# Side-chain swaps in a minibinder for an AP complex sigma subunit

The target is the AP complex subunit sigma from Hamiltosporidium.

Target sequence: MILKILGFNRKKEIRITRTYFKISIDDKTIIKEILLLKEPDKIIKKEKFTILFEKFASIILCFVVDNSENLFYISNAMNTFVIVLDKYFKRVCELNLIYSFDKVHYLLDNYICNGKVIETDEITILNKMNIFQEKILNEKY

Starting binder sequence: SEEERERLARRARRLVDISMKAAKEVEEGREEYIERLRSLERAYKRYGDEENLKVFVKHARELLAEIREARRRERA

Modelled complex:
């Protein structure tokens, strides 16, 4: 299962966070360990969980998973998440993650449920995000 | 805790309200600032657990600072 999703910049500022299950390590420790790595490593193995991370849009995306997960499957899930963001925002940037925070979480609601991927079709996710955007444009505040 | 979540939610609401008033005093970029604030407001109301509220408060403070700087430049 996916335990946590975390996105942060090189200044250690959190841009994406979603926790599905509690883990024994806090966000500051995860960020510190990833930033201390000098090589393009993508995996940190711990006793009770594994951290996969990738760089995109000037941030580092991190999936924390239990040790029973297939790491190839998780890597593909991370890539799909980035692809959907990139298609929705037409080249996603850090400002999108900040000021469209609601849309990032709406994506996650339609993508992952209780730490499990529930949708694999990028077009289906994108259609739901576009419908959400249309509702926003038609609503008064 | 629910108590801490509620404190963060009240702070987030106050930051959005203050920022909205400040944004209306800025001419250049006003509509973009207002839309960003509405997006942050939807975010904390829909996704406002304690963890997300901590991130949201930081985003709201950063936006308020940007709006205040823009207002300062227009008044100089």
């Amino acid at each position: 299962m996916i335990l946590k999703i975390l996105g942060f910049n090189r200044k250690k500022e959190i841009r994406i966070t979603r926790t599905y299950f509690k883990i024994s390590i806090d966000d500051k420790t995860i960020i510190k360990e990833i930033l201390l790595l000098k090589e393009p490593d993508k995996i940190i193995k711990k006793e009770k969980f594994t951290i996969l991370f990738e760089k995109f849009a000037s941030i580092i995306l991190c999936f924390v998973v239990d040790n029973s997960e297939n790491l190839f499957y998780i890597s593909n899930a991370m890539n799909t998440f980035v692809i959907v963001l990139d298609k929705y925002f037409k080249r996603v940037c850090e400002l999108n993650l900040i000021y469209s925070f609601d849309k990032v979480h709406y994506l996650l609601d339609n993508y992952i449920c209780n730490g499990k991927v529930i949708e694999t079709d990028e077009i289906t996710i994108l259609n739901k995000m576009n419908i959400f955007q249309e509702k926003i444009l038609n609503e008064k505040y | 805790s629910e108590e801490e979540r509620e404190r963060l939610a009240r702070r987030a609401r106050r930051l959005v309200d203050i920022s909205m008033k400040a944004a209306k005093e800025v001419e250049e970029g006003r509509e973009e600032y207002i839309e960003r604030l509405r997006s942050l407001e939807r975010a904390y109301k829909r996704y406002g657990d304690e963890e997300n509220l901590k991130v949201f408060v930081k985003h709201a403070r950063e936006l308020l600072a940007e709006i205040r700087e823009a207002r300062r430049r227009e008044r100089a």

All structures and outcomes here are computed predictions, untested by experiment.

## Trial 1: L63I

The starting design is our first reference, the best design so far. L63I replaces a leucine in the binder's third helix that rests against the target's Tyr99. Predicted affinity decreases sharply. Ile63 finds no steady partner, and binder Leu40 also leaves Tyr99. Isoleucine branches closer to the backbone, which may limit its reach here.

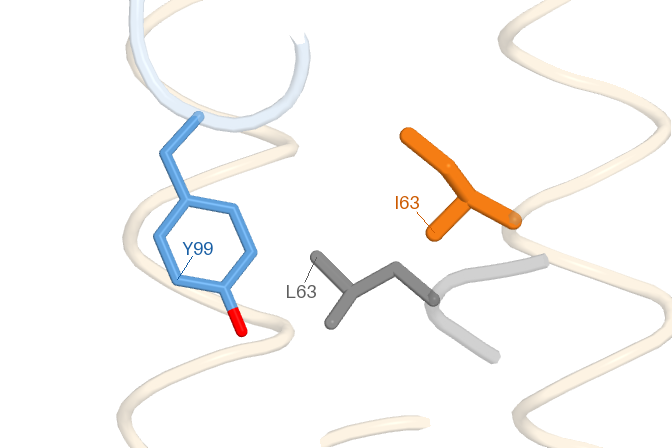
L63I near Tyr99, with the old side chain gray, the new one orange and target residues blue. Here and below, any dashes link polar atoms that lie close in one sampled model; the text goes by what most predictions agree on, which may be fewer bonds.

## Trial 2: Y47F and E62D

The binder's loop residue Tyr47 lies against target Asp102, His105, Tyr106 and Asp109, hydrogen-bonding to Asp109 and the Tyr106 backbone. Binder Glu62 forms a salt bridge with target Arg15. Swapping both is predicted to destabilize the complex greatly. Phe47 keeps its neighbors but lacks the hydroxyl for hydrogen bonding, while the shorter Asp62 loses Arg15. Either loss could contribute.

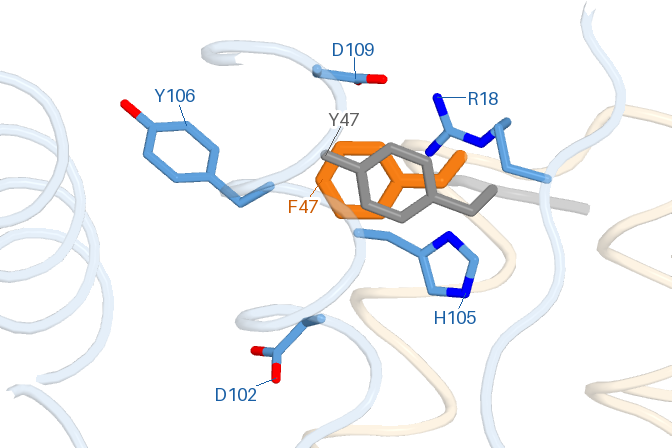
Y47F with target Arg18, Asp102, His105, Tyr106 and Asp109.

## Trial 3: L40F and Y47F

Here Y47F accompanies a swap of Leu40, which touches target Tyr99 from the binder's second helix. Predicted affinity decreases steeply. No reliable binding arrangement emerges, so we cannot separate the missing hydroxyl from the added bulk at position 40.

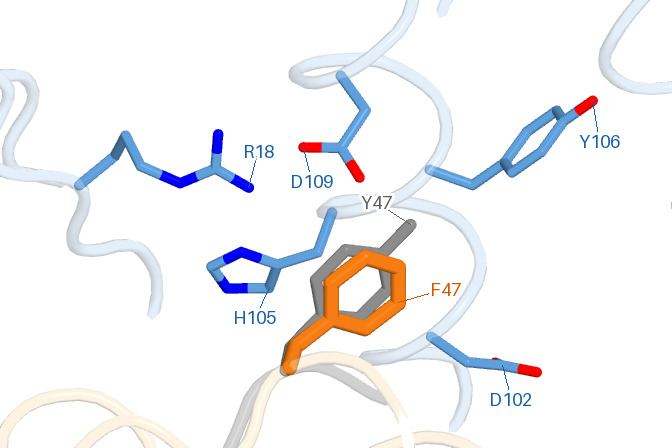
Y47F among target Arg18, Asp102, His105, Tyr106 and Asp109.

## Trial 4: Y47R and E51M

Binder Tyr47 changes along with Glu51, which pairs with target Lys4 and hydrogen-bonds to Thr17 and Thr19. The result is a large decrease in predicted affinity. The binder's placement becomes uncertain, plausibly because arginine lacks tyrosine's ring and methionine cannot reproduce glutamate's polar bonds.

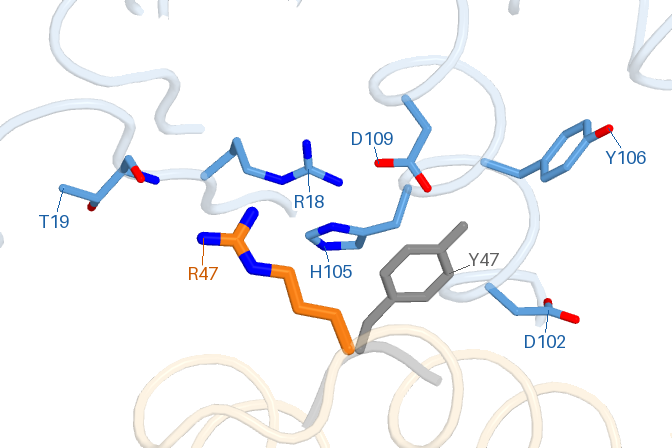
Y47R overlaid on the earlier pose, with target Arg18, Thr19, Asp102, His105, Tyr106 and Asp109.

## Trial 5: H59W and E62W

Tryptophans replace binder His59, which contacts target Ile98, and Glu62, the partner of target Arg15. This is predicted to destabilize the complex severely. No dependable pose remains to inspect, but large rings one helical turn apart may crowd the interface.

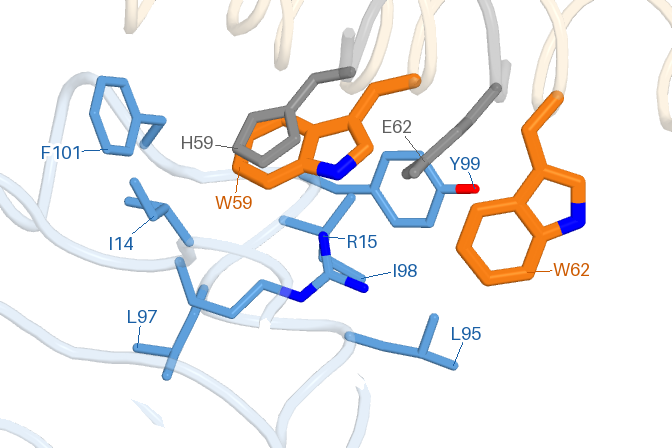
H59W and E62W near target Ile14, Arg15, Ile98, Tyr99 and Phe101.

## Trial 6: A43G and E62D

Binder Ala43 sits against target Phe101 and Asp102, while Glu62 bridges to Arg15 near the like-charged Glu13. Shortening both is predicted to stabilize the complex, and this design becomes the reference. Gly43 only grazes its neighbors, Asp62 loses the bridge, and binder Ser39 now leans on target Tyr99. These contacts do not explain the gain, though removing a methyl group might let the helix settle closer.

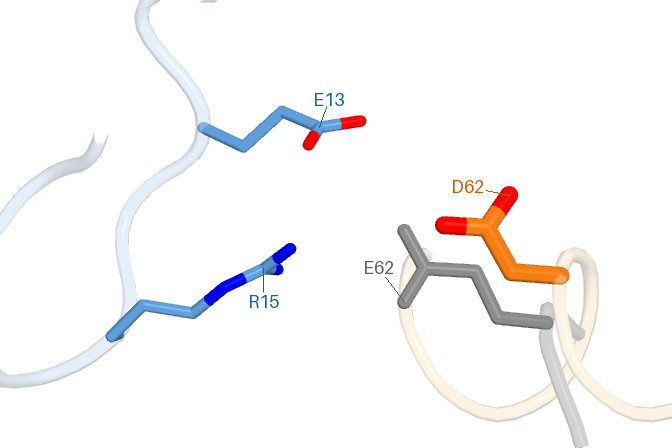
E62D beside target Glu13 and Arg15.

## Trial 7: L63A

L63A trims the binder leucine lying against target Tyr99. Predicted affinity decreases. Ala63 still touches the ring, but probably buries less of it, and binder Ser39 stops leaning on it.

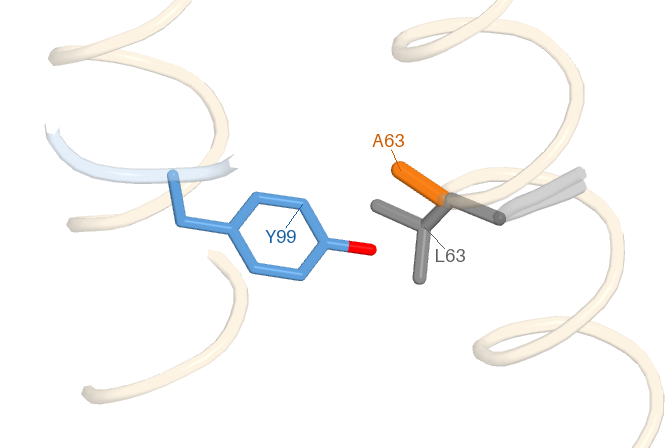
L63A next to target Tyr99.

## Trial 8: L40W

Binder Leu40, another neighbor of target Tyr99, becomes tryptophan. The swap is predicted to destabilize the complex substantially. Trp40 touches target Ile98 and Tyr99 and hydrogen-bonds to the Ile98 backbone, but binder Tyr47 and Glu51 lose hydrogen bonds to target Tyr106 and Thr17. The bulky ring may gain local contacts by displacing the rest of the binder.

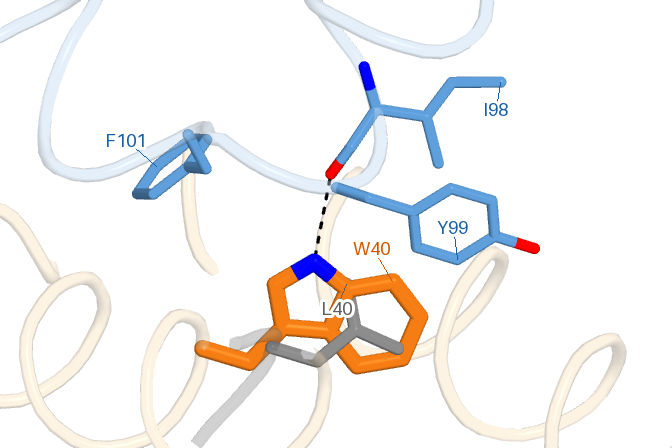
L40W with target Ile98, Tyr99 and Phe101.

## Trial 9: R36A

In the binder's second helix, Arg36 lies along target Tyr99. With alanine there, predicted affinity decreases markedly. Ala36 still reaches Tyr99, but binder Ser39 and Leu40 no longer nestle against it. Despite new polar bonds elsewhere, arginine's long side chain seems important for covering this ring.

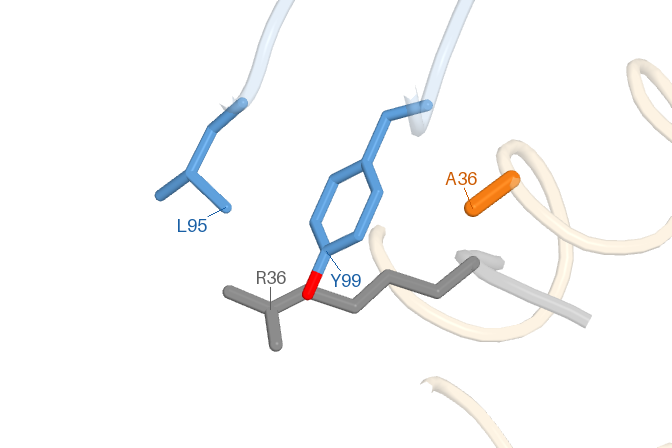
R36A near target Leu95 and Tyr99.

## Trial 10: L40F and Y47K

These swaps replace binder Leu40, beside target Tyr99, and Tyr47, which bonds to target Tyr106 and Asp109. Together they are predicted to destabilize the complex greatly. The pose is unreliable. Lysine could in principle pair with Asp109, but the lost ring, the larger Phe40 or both may outweigh that.

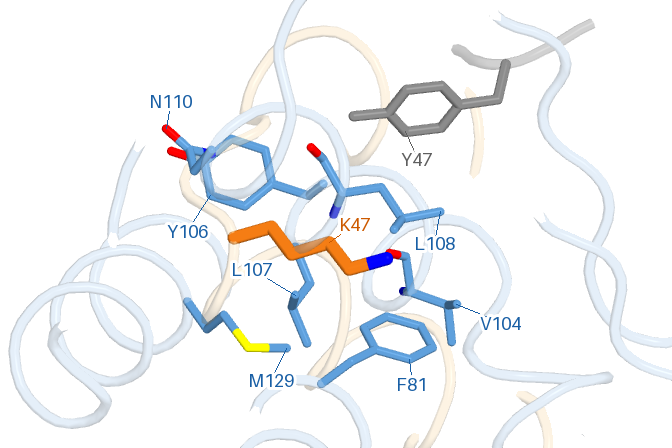
Y47K overlaid on the earlier pose, with target residues including Val104, Tyr106, Leu107 and Asn110.

## Trial 11: S39I and H59Y

Binder Ser39 touches target Tyr99 and hydrogen-bonds to its backbone, while binder His59 meets Ile98. Enlarging both brings a large decrease in predicted affinity. Each new residue keeps its neighbor, but Ile39 loses the hydrogen bond, and binder Glu51 and Leu63 leave target Thr17 and Tyr99. Extra bulk at either position may shift the binder.

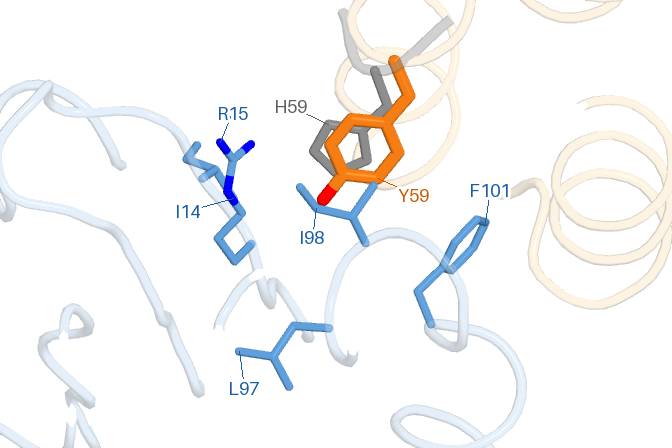
H59Y among target Ile14, Arg15, Leu97, Ile98 and Phe101.

## Trial 12: F56I and H59N

Binder Phe56 has no steady target partner, and His59 rests on target Ile98. With both swapped, predicted affinity increases, giving a new reference. Ile56 meets target Phe101, and Asn59 adds a hydrogen bond to the Ile98 backbone. Binder Ser39 also gains bonds to target Phe101 and Asp102. Smaller side chains may allow a closer fit, though neither swap can be credited alone.

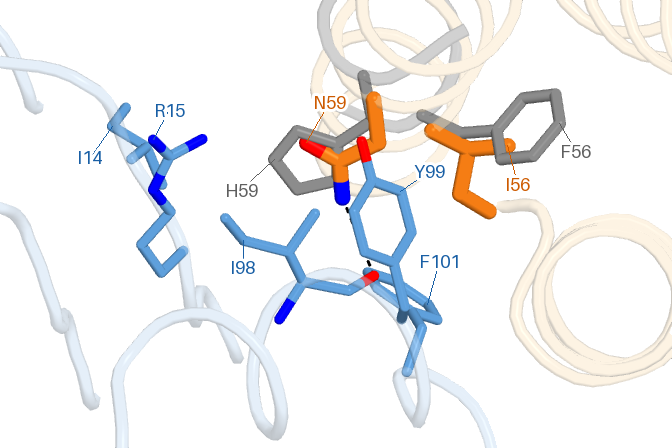
H59N and F56I with target Ile14, Arg15, Ile98, Tyr99 and Phe101.

## Trial 13: N52G and L63F

Binder Asn52 contacts target Phe101, and Leu63 contacts Tyr99. This pair of swaps is predicted to destabilize the complex considerably. Gly52 merely brushes target Thr17 and Phe101. Phe63 keeps Tyr99, but binder Leu40 loses it. Glycine may loosen the helix, or phenylalanine may crowd its neighbors.

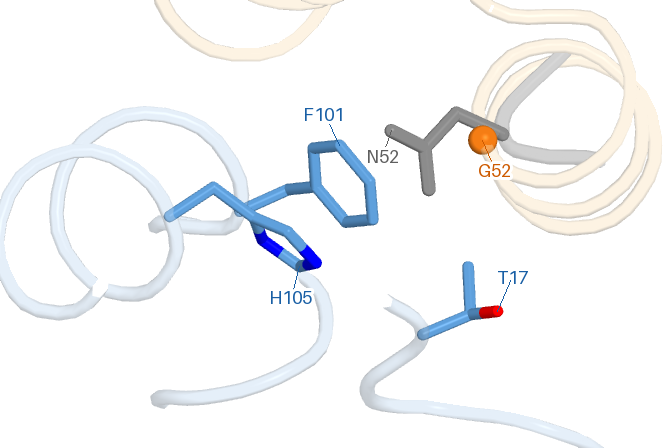
N52G near target Thr17, Phe101 and His105.

## Trial 14: L63I

Binder Leu63, still against target Tyr99, again becomes isoleucine. The swap is predicted to stabilize the complex and joins the reference. Ile63 touches both target Ile98 and Tyr99, and binder Leu40 and Tyr47 gain contact with Phe101, although Asn59 loses its bond to Ile98. The contrast with trial 1 suggests that the intervening swaps reposition the helix so that isoleucine fits.

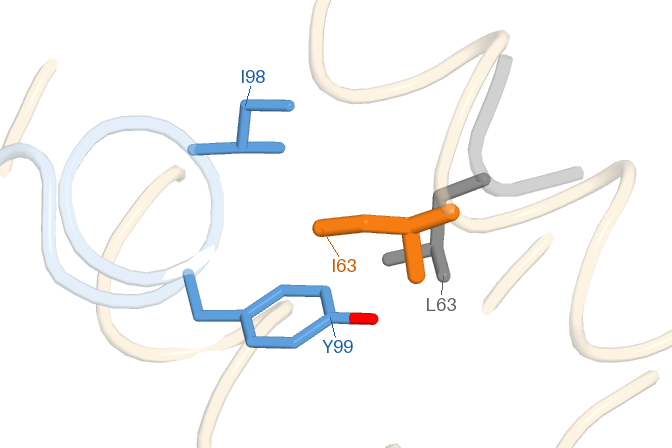
L63I beside target Ile98 and Tyr99.

## Trial 15: E66K

E66K reverses the charge of a binder glutamate that touches and hydrogen-bonds to target Tyr99. Predicted affinity is essentially unchanged, so the reference stays. Lys66 hardly reaches the ring, suggesting that the original bond contributes little.

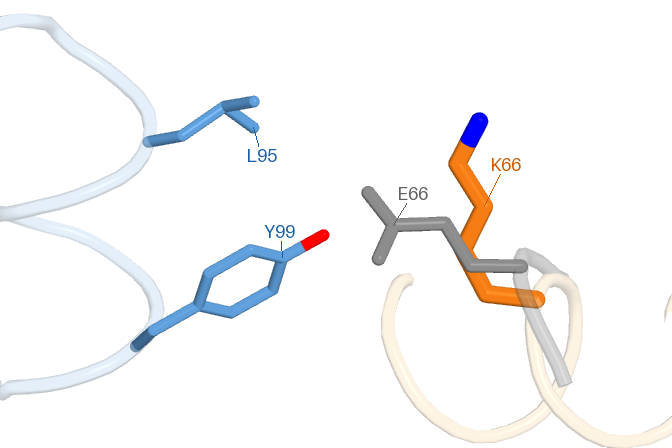
E66K near target Leu95 and Tyr99.

## Trial 16: S39R

Binder Ser39 now hydrogen-bonds to the backbone of target Tyr99, Phe101 and Asp102, and to the Asp102 side chain. Arginine in its place is predicted to destabilize the complex strongly. Arg39 only skims the surface and those bonds vanish, probably because it is too long to sit where serine does.

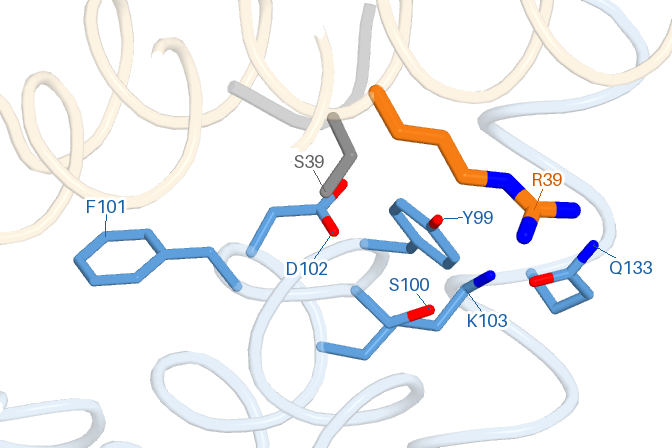
S39R with target Tyr99, Ser100, Phe101, Asp102, Lys103 and Gln133.

## The resulting design

The best design comes from trial 14 and carries A43G, F56I, H59N, E62D and L63I. Its predicted affinity is far above the starting design's, and its interface is modelled with confidence.

Final sequence: SEEERERLARRARRLVDISMKAAKEVEEGREEYIERLRSLERGYKRYGDEENLKVIVKNARDILAEIREARRRERA

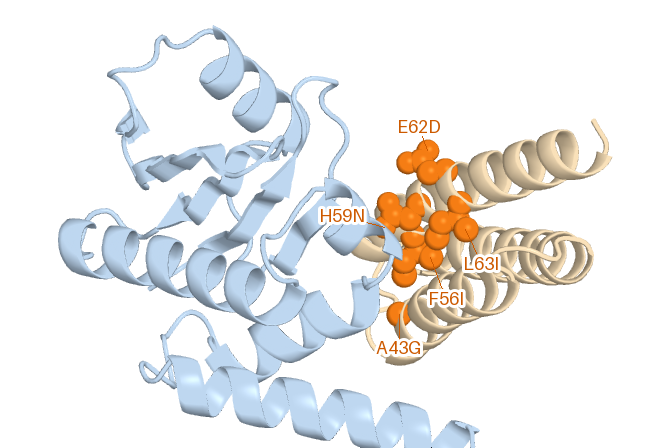
The final complex, with the target pale blue, the binder pale orange and changed side chains as orange spheres.

## What this target wants

The predictions favor close coverage of target Ile98, Tyr99 and Phe101. On the binder, that means a long Arg36 and medium aliphatic residues at 40, 56 and 63, with the choice at 63 depending on its surroundings. Compact residues suit 43 and 59, although Gly43, Ile56 and Asn59 are each supported only by paired swaps.

Polar contacts surround this core. The predictions favor a small hydroxyl at binder position 39 for the target backbone around Asp102, and tyrosine at 47 for Tyr106 and Asp109, though Tyr47 is never swapped alone. In the final model, binder Arg42, Glu51 and Asp62 pair with target Asp102, Lys4 and Arg15, respectively. Position 66 tolerates either charge.

The predictions argue against bulky residues at 39 and 40, against trimming 36 or 63 to alanine and, less certainly, against large rings at 59 or any replacement of Tyr47.